# Designing a minibinder for bacterial pyridoxine/pyridoxamine 5'-phosphate oxidase

The target is bacterial pyridoxine/pyridoxamine 5'-phosphate oxidase.

Target sequence: MLRDIRKQYFFSSLDESNVLPNPFDQFETWLQDAIESDQLEPTAMILSTVDEHLQSHSRVVLLKELTLETFIFYTNYEGHKAQQMALNNRVSLVFFWPALERQVRVEGVVEKISEVLSTSYFKSRPVDSQLGAWASPQSQLIRSKDFLEKQFQYYQQKFGKEIPKPPHWGGYAVKPTAIEFWQGRPNRLHDRLLFTREADEWKISRLAP

Starting binder sequence: MKKMSAEEILEFELQMMARFGEAKKEFPDIEFEVDISFLEDGSIEFSVMSDRGNPEAAEFMYNLMKELVEEMKEKRAQ

Predicted complex (target, then binder):
């Protein structure tokens, strides 16, 4: 029975005395652990947004950059998630690393990054990924493989090797107001440490398991 | 059915991430887009798209999500 499945996990503990005081340093440590593990797609995160009717929406996006203060991902500025973030900039991010029995939950505010930064990142991507950003429809489900292949070939011929960034593609930065680290432990006595931003500092609190 | 609680939504999202990992194992070069809506009546709507219009990958991910939605419905009905 799925409900009866239990796992014994013997990972290190997470407590106030051994956690790094800056949650971005702590996150980088945990991200590196996930990369070195068997975790598939360790940069995948659930981005949650709220529409004008207060209806929640979620999708999986990839963390592409971590700055000193933000989590950065890249997406289509004209999609539903972009419309929702323009109306309500409060978002959450969830990372799930089951190979390590770890989760990270981020709450914060989102904004577009500069065109300079978005263009720099776009130009660093493989040519096929650059063309893919042009070829994908912005607000429509893809119904045909042939359509996408024709769009891809069209833009490949149009631009050659010097592909400009589409105006509808770019980056978002999430600036956290809270970051929770969750470490699985035996017998469901999990460690949960919450960092809350208070001016230029982070306050650390322990949450009930 | 009632609106999903914050705990139920998180459980669904964590299970979705596991299914995402399964899809990446099968289609490692495909980036998936999965959009989820948690409705007021407690139902879950989703859509799946793969990059580059790969219909096999999109169908694979769709079936994983369909199974997850049905599992959540059964769990909440108990």
């Amino acid at each position: 029975m799925l409900r009866d499945i239990r796992k014994q996990y013997f990972f290190s503990s997470l407590d106030e005395s051994n956690v790094l005081p800056n949650p971005f340093d702590q996150f980088e440590t945990w991200l590196q652990d996930a990369i070195e593990s068997d975790q598939l797609e360790p940069t995948a995160m659930i981005l949650s947004t709220v529409d004008e009717h207060l209806q929640s929406h979620s999708r999986v996006v990839l963390l592409k950059e971590l700055t000193l203060e933000t989590f950065i991902f890249y997406t289509n500025y004209e999609g539903h998630k972009a419309q929702q973030m323009a109306l309500n900039n409060r978002v959450s991010l969830v990372f799930f690393w089951p190979a390590l029995e770890r989760q990270v939950r981020v709450e914060g505010v989102v904004e577009k990054i500069s065109e300079v930064l978005s263009t720099s990142y776009f130009k660093s991507r493989p040519v096929d990924s650059q063309l893919g950003a042009w070829a994908s429809p912005q607000s429509q489900l893809i119904r045909s493989k042939d359509f996408l292949e024709k769009q891809f070939q069209y833009y490949q011929q149009k631009f050659g090797k010097e592909i400009p960034k589409p105006p509808h593609w770019g980056g978002y930065a999430v600036k956290p107001t809270a970051i929770e680290f969750w470490q699985g432990r035996p017998n469901r006595l999990h460690d949960r440490l919450l960092f809350t931003r208070e001016a230029d500092e982070w306050k650390i609190s322990r949450l009930a398991p | 059915m009632k609106k999903m609680s914050a705990e139920e939504i998180l459980e669904f999202e964590l299970q979705m991430m596991a299914r995402f990992g399964e899809a990446k194992k099968e289609f490692p070069d495909i980036e998936f887009e999965v959009d989820i809506s948690f409705l007021e009546d407690g139902s879950i709507e989703f859509s799946v798209m793969s990059d580059r219009g790969n219909p096999e990958a999109a169908e694979f991910m769709y079936n994983l999500m369909k199974e997850l939605v049905e599992e959540m419905k059964e769990k909440r009905a108990q």

Every structure and binding effect described here is inferred by computation, and none has been observed in an experiment.

## The first strand and first helix

What does S37T, in the binder's first strand, do to the starting design?

It leaves predicted binding about the same. Threonine keeps serine's hydroxyl and adds a methyl group, but the model cannot place either version reliably on the target, so there are no contacts to compare. The starting design remains the running best.

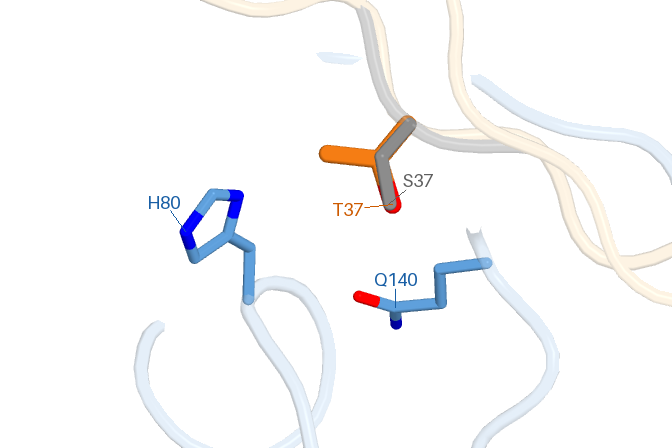
S37T is shown near target H80 and Q140, with the old binder laid onto the new pose, the old side chain gray, the new one orange and target residues blue. Only one of the repeated predictions is pictured each time, with dashes for its possible hydrogen bonds; the text goes by what most predictions agree on, which may be fewer bonds.

How does M17L, in the binder's first helix, fare?

This mutant is more likely to bind, by the model, and becomes the running best. The binder now has a credible placement, with its L17 nestled against target A44, M45, I46, V60 and F96. Leucine is branched and less flexible than methionine, which may suit this hydrophobic patch on the target's strands.

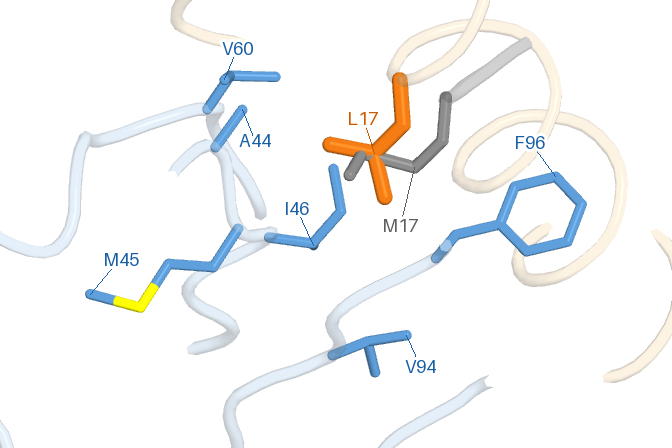
M17L is shown with target A44, M45, I46, V60, V94 and F96.

With L17 in place, what follows from I36L in the first strand?

Predicted binding hardly moves, and the change is not kept. Either residue makes a backbone hydrogen bond to the backbone of target S58, and leucine also rests against that serine. Elsewhere, binder M16 loses contact with target I46. Rearranging a side chain of the same size seems to matter little here.

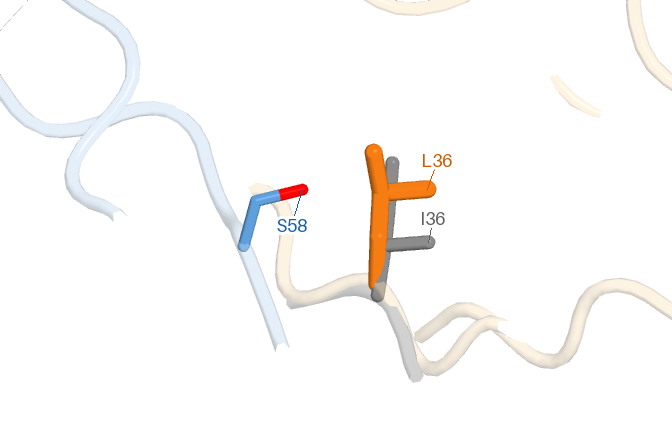
I36L is shown beside target S58.

## The second helix and the strands

Does P55L, in the binder's second helix, alter the prediction?

The mutant is about as likely to bind as the running best, so proline stays. Binder P55 lies against target K145, and leucine reaches target S144 as well. The wider contact brings no evident benefit, perhaps because these polar residues offer leucine little hydrophobic surface.

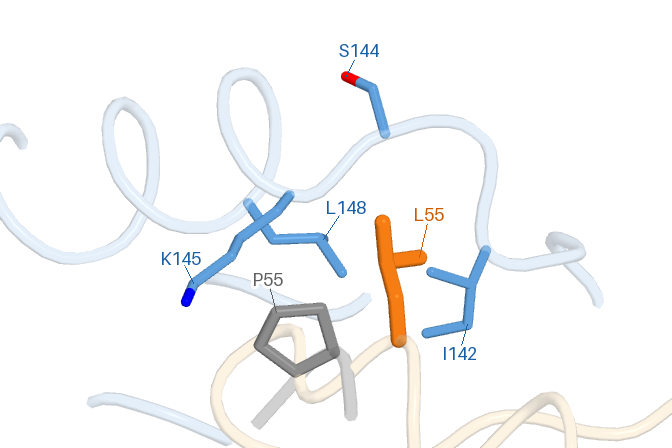
P55L is shown with target I142, S144, K145 and L148.

What about S47T in the binder's second strand?

The model finds no real difference in binding, and the running best stands. Serine only grazes target S139, while threonine grazes target L141 instead. Neither is much engaged, which probably explains why an extra methyl group counts for so little.

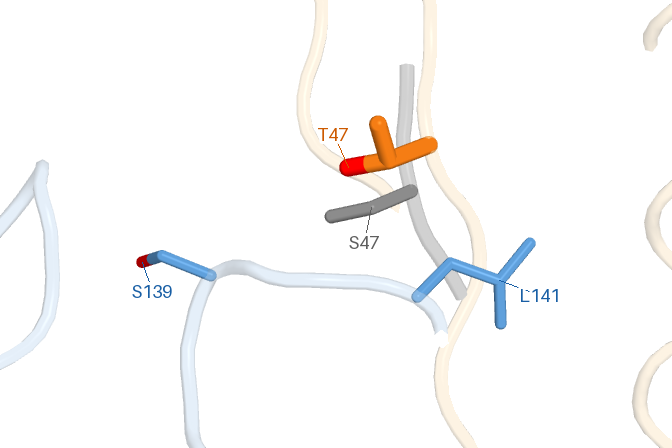
S47T is shown near target S139 and L141.

What happens when F38D puts an acid in the binder's first strand?

The change is predicted to impair binding and is dropped. Phenylalanine lightly brushes target Q55, S56 and S58, whereas aspartate just reaches target H57. Binder K3 gains a hydrogen bond to target Q55, and binder D35 a salt bridge to target K81. However, binder S37 loses its hydrogen bond to target H57, and binder M16 leaves target I46. The ring may help seat the strand despite its light contacts.

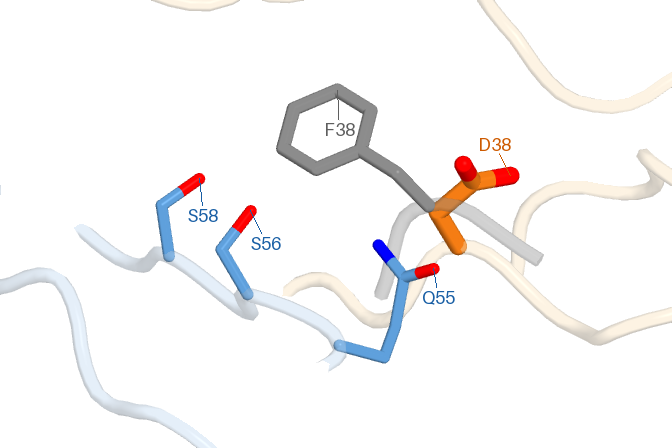
F38D is shown with target Q55, S56 and S58.

And when E33L removes an acid from the same strand?

Binding is predicted to stay much as it is, so E33 is retained. Glutamate's hydrogen bond to target T75 gives way to leucine's faint contact with target V60 and K81. That bond appears dispensable, as can happen when water is an equally good partner for the groups involved.

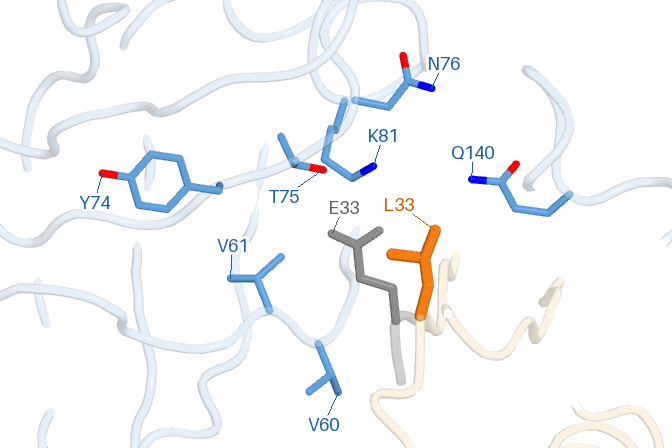
E33L is shown amid target residues including V60, T75 and K81.

How does the model judge M49Q in the binder's second strand?

The mutant is far more likely to bind, by the model, and is the new running best, carrying L17 and Q49. Local contacts do not explain so large an effect: methionine skims target S136 and S139, and glutamine skims target Q140.

Farther away, binder L10, L17 and F38 gain packing against target V94, F95 and S56, respectively. Binder F20 and E31 lose contact with target L62, and E31 also loses its salt bridge to target K64. A long side chain with a polar tip may suit this neighborhood and let the whole binder settle differently.

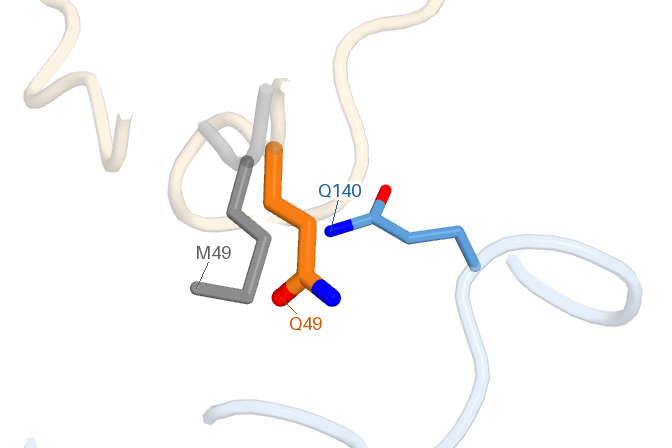
M49Q is shown near target Q140, with the old binder laid onto the new pose.

What is the effect of D35Y in the binder's first strand?

It is predicted to impair binding severely, and D35 stays. Aspartate forms a salt bridge with target R59. Tyrosine instead lies against target H57 and R59 and hydrogen-bonds to the histidine. Binder K24 gains a salt bridge to target E41 and binder V34 a backbone hydrogen bond to target V60, while binder E13 loses its packing against target S58. The added contacts apparently cannot replace the charge pair, and the ring's bulk may also be a burden.

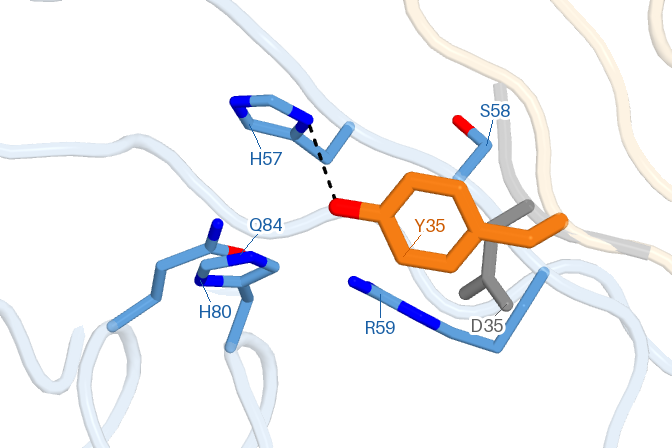
D35Y is shown with target H57, S58, R59, H80 and Q84.

Back in the second strand, what does Q49S do?

By the model, this mutant is far less likely to bind, so the running best keeps Q49. Glutamine's slight contact with target Q140 becomes an equally slight one between serine and target P137 and Q138, and the binder shifts. Binder L10 and L17 lose target V94 and F95, respectively, and binder E13 loses its hydrogen bond to target S48. The earlier contacts with target L62 and K64 return.

Much of the M49Q rearrangement is thus undone. Methionine has length and serine has polarity, but this position seems to need both.

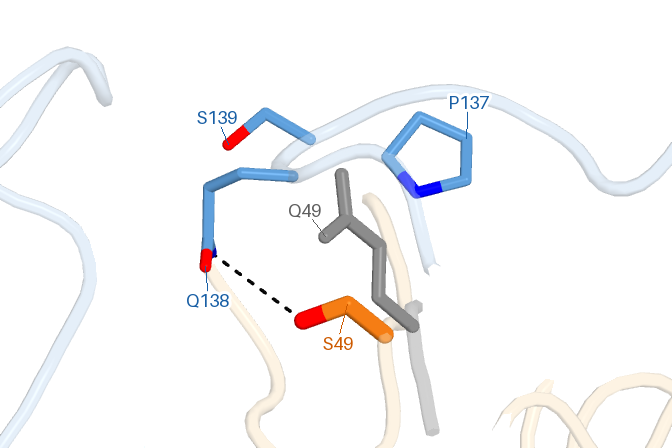
Q49S is shown near target P137, Q138 and S139, with the old binder laid onto the new pose.

## The helix face and a loop

What comes of adding a hydroxyl through F20Y in the binder's first helix?

Predicted binding is essentially unchanged, and F20 is kept. Both rings sit against target E41, A44 and V60, with tyrosine also reaching target L62. The shared aromatic ring probably does the useful work.

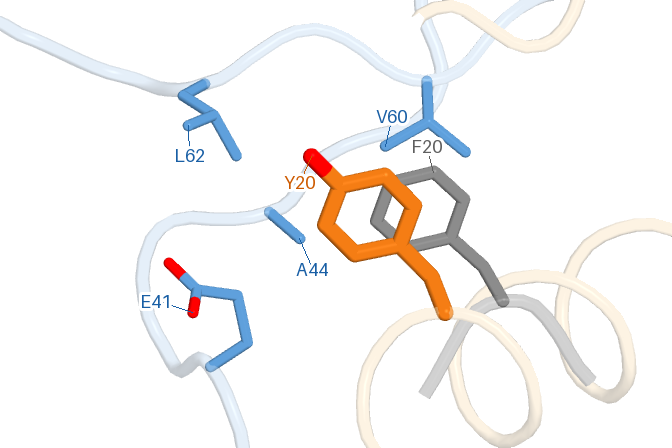
F20Y is shown with target E41, A44, V60 and L62.

How does R52T, in a binder loop, compare with the running best?

It is less likely to bind, by the model, and is set aside. Arginine has glancing contacts with target D128 and L148, and threonine retains only the latter. Such light contact is thin evidence, but a long, positive side chain may provide an attraction to the target's aspartate that threonine cannot.

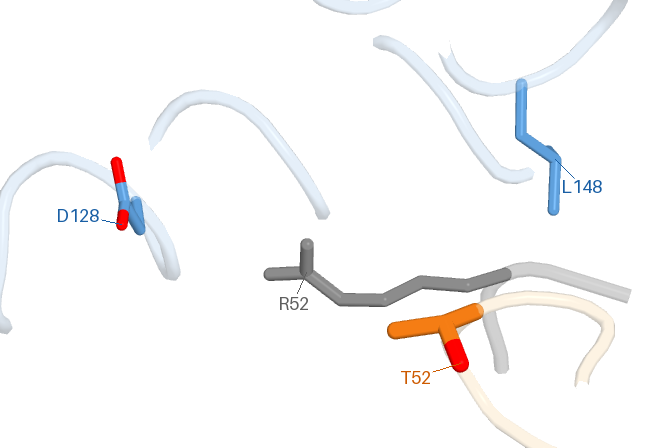
R52T is shown near target D128 and L148.

## The strand pairing and its neighbors

What happens when I36A shortens a side chain in the binder's first strand?

The change is predicted to improve binding greatly, and A36 joins L17 and Q49 in the running best. Alanine gives up the packing that isoleucine now makes against target S58 but preserves the backbone hydrogen bond. Binder V34 gains a backbone hydrogen bond with target V60, and binder D35 and F20 settle against target R59 and L62, respectively. Binder M16 loses contact with target V60.

Since the equally bulky leucine made no difference in an earlier design, size is the likely factor. A small side chain may let the binder's strand pair more closely with the target's.

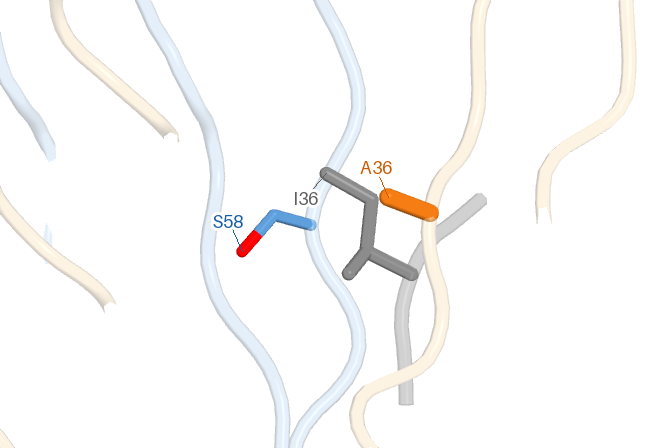
I36A is shown beside target S58.

How does a neutral amide fare in the same strand, as F38N?

The mutant is less likely to bind, by the model, so F38 remains. Asparagine preserves the backbone hydrogen bond with target S56 and adds a further hydrogen bond to it, but the ring's packing against target S56 and S58 disappears. Binder E13 also loses its hydrogen bond and packing with target S58.

New contacts from binder K3, M16 and L17 to target L54, R59 and V94, respectively, do not make up the difference. Together with F38D, this suggests that losing the ring is costly whether or not a charge replaces it.

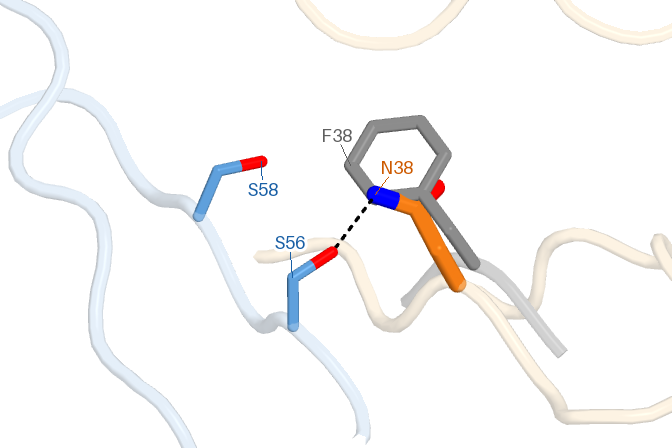
F38N is shown with target S56 and S58.

What does E13S do in the binder's first helix?

It is predicted to impair binding sharply and is not carried forward. Glutamate lies along target I46 and S58 and hydrogen-bonds to target S48 and S58. Serine keeps only the contact with target I46. Although it can form hydrogen bonds, it is probably too short to reach those partners.

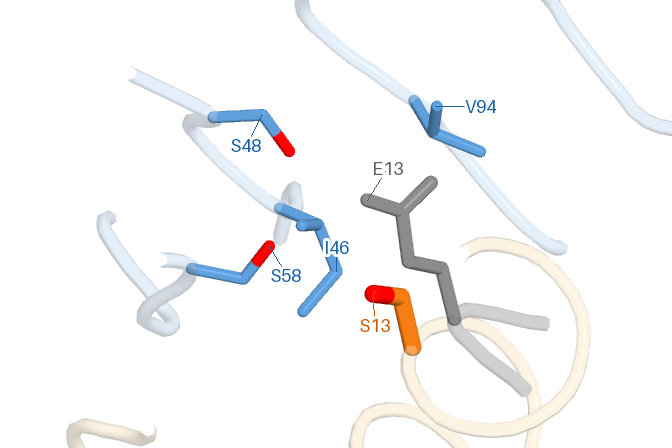
E13S is shown with target I46, S48, S58 and V94.

And what does E33N do in the binder's first strand?

The model predicts about the same binding, and the running best is unchanged. In this design, binder E33 hydrogen-bonds to target Q138, while asparagine finds no lasting partner on the target. As with E33L, a hydrogen bond from this position seems to contribute little.

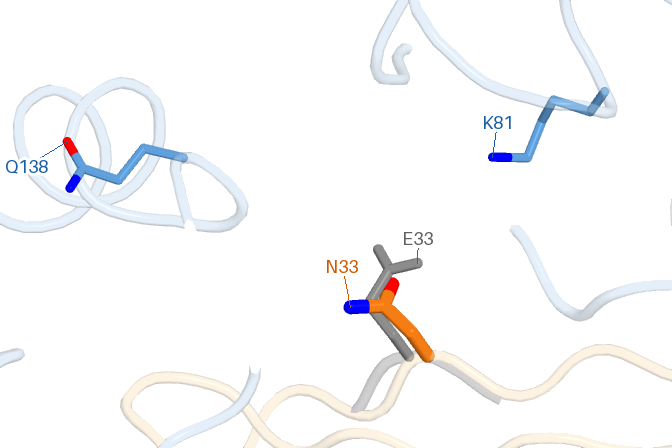
E33N is shown near target K81 and Q138.

## The whole interface

The best design overall combines M17L, I36A and M49Q. By the model, it is far more likely to bind than the starting design.

Final binder sequence: MKKMSAEEILEFELQMLARFGEAKKEFPDIEFEVDASFLEDGSIEFSVQSDRGNPEAAEFMYNLMKELVEEMKEKRAQ

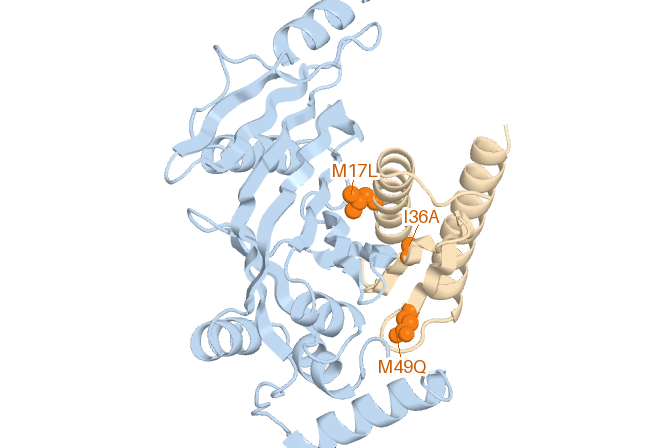
The final complex is shown with the target pale blue, the binder pale orange and the side chains that differ from the start as orange spheres.

The predictions favor a helix that covers the target's hydrophobic strand surface. Binder L17 sits at its center, against target A44, M45, I46, V60, F95 and F96, and is preferred to methionine. Binder L10, L14 and M16 surround it, along with position 20, where either phenylalanine or tyrosine serves. On the same helix, E13 supplies the reach to hydrogen-bond with target S48 and S58.

They also favor a strand whose backbone pairs with the target's, joining binder V34, A36 and F38 to target V60, S58 and S56. This strand does best with an acid at 35 facing target R59, a small side chain at 36 and an aromatic ring at 38. Toward the edge of the interface, the model prefers glutamine at binder position 49 and arginine at 52, which forms a salt bridge with target D128 in the final design.

The predictions argue against shortening binder E13, Q49 or R52, replacing D35 with a bulky neutral ring, or exchanging F38 for a small polar residue. The changes tried at binder positions 33, 47 and 55 matter little, and extra contacts alone are a poor guide to predicted binding.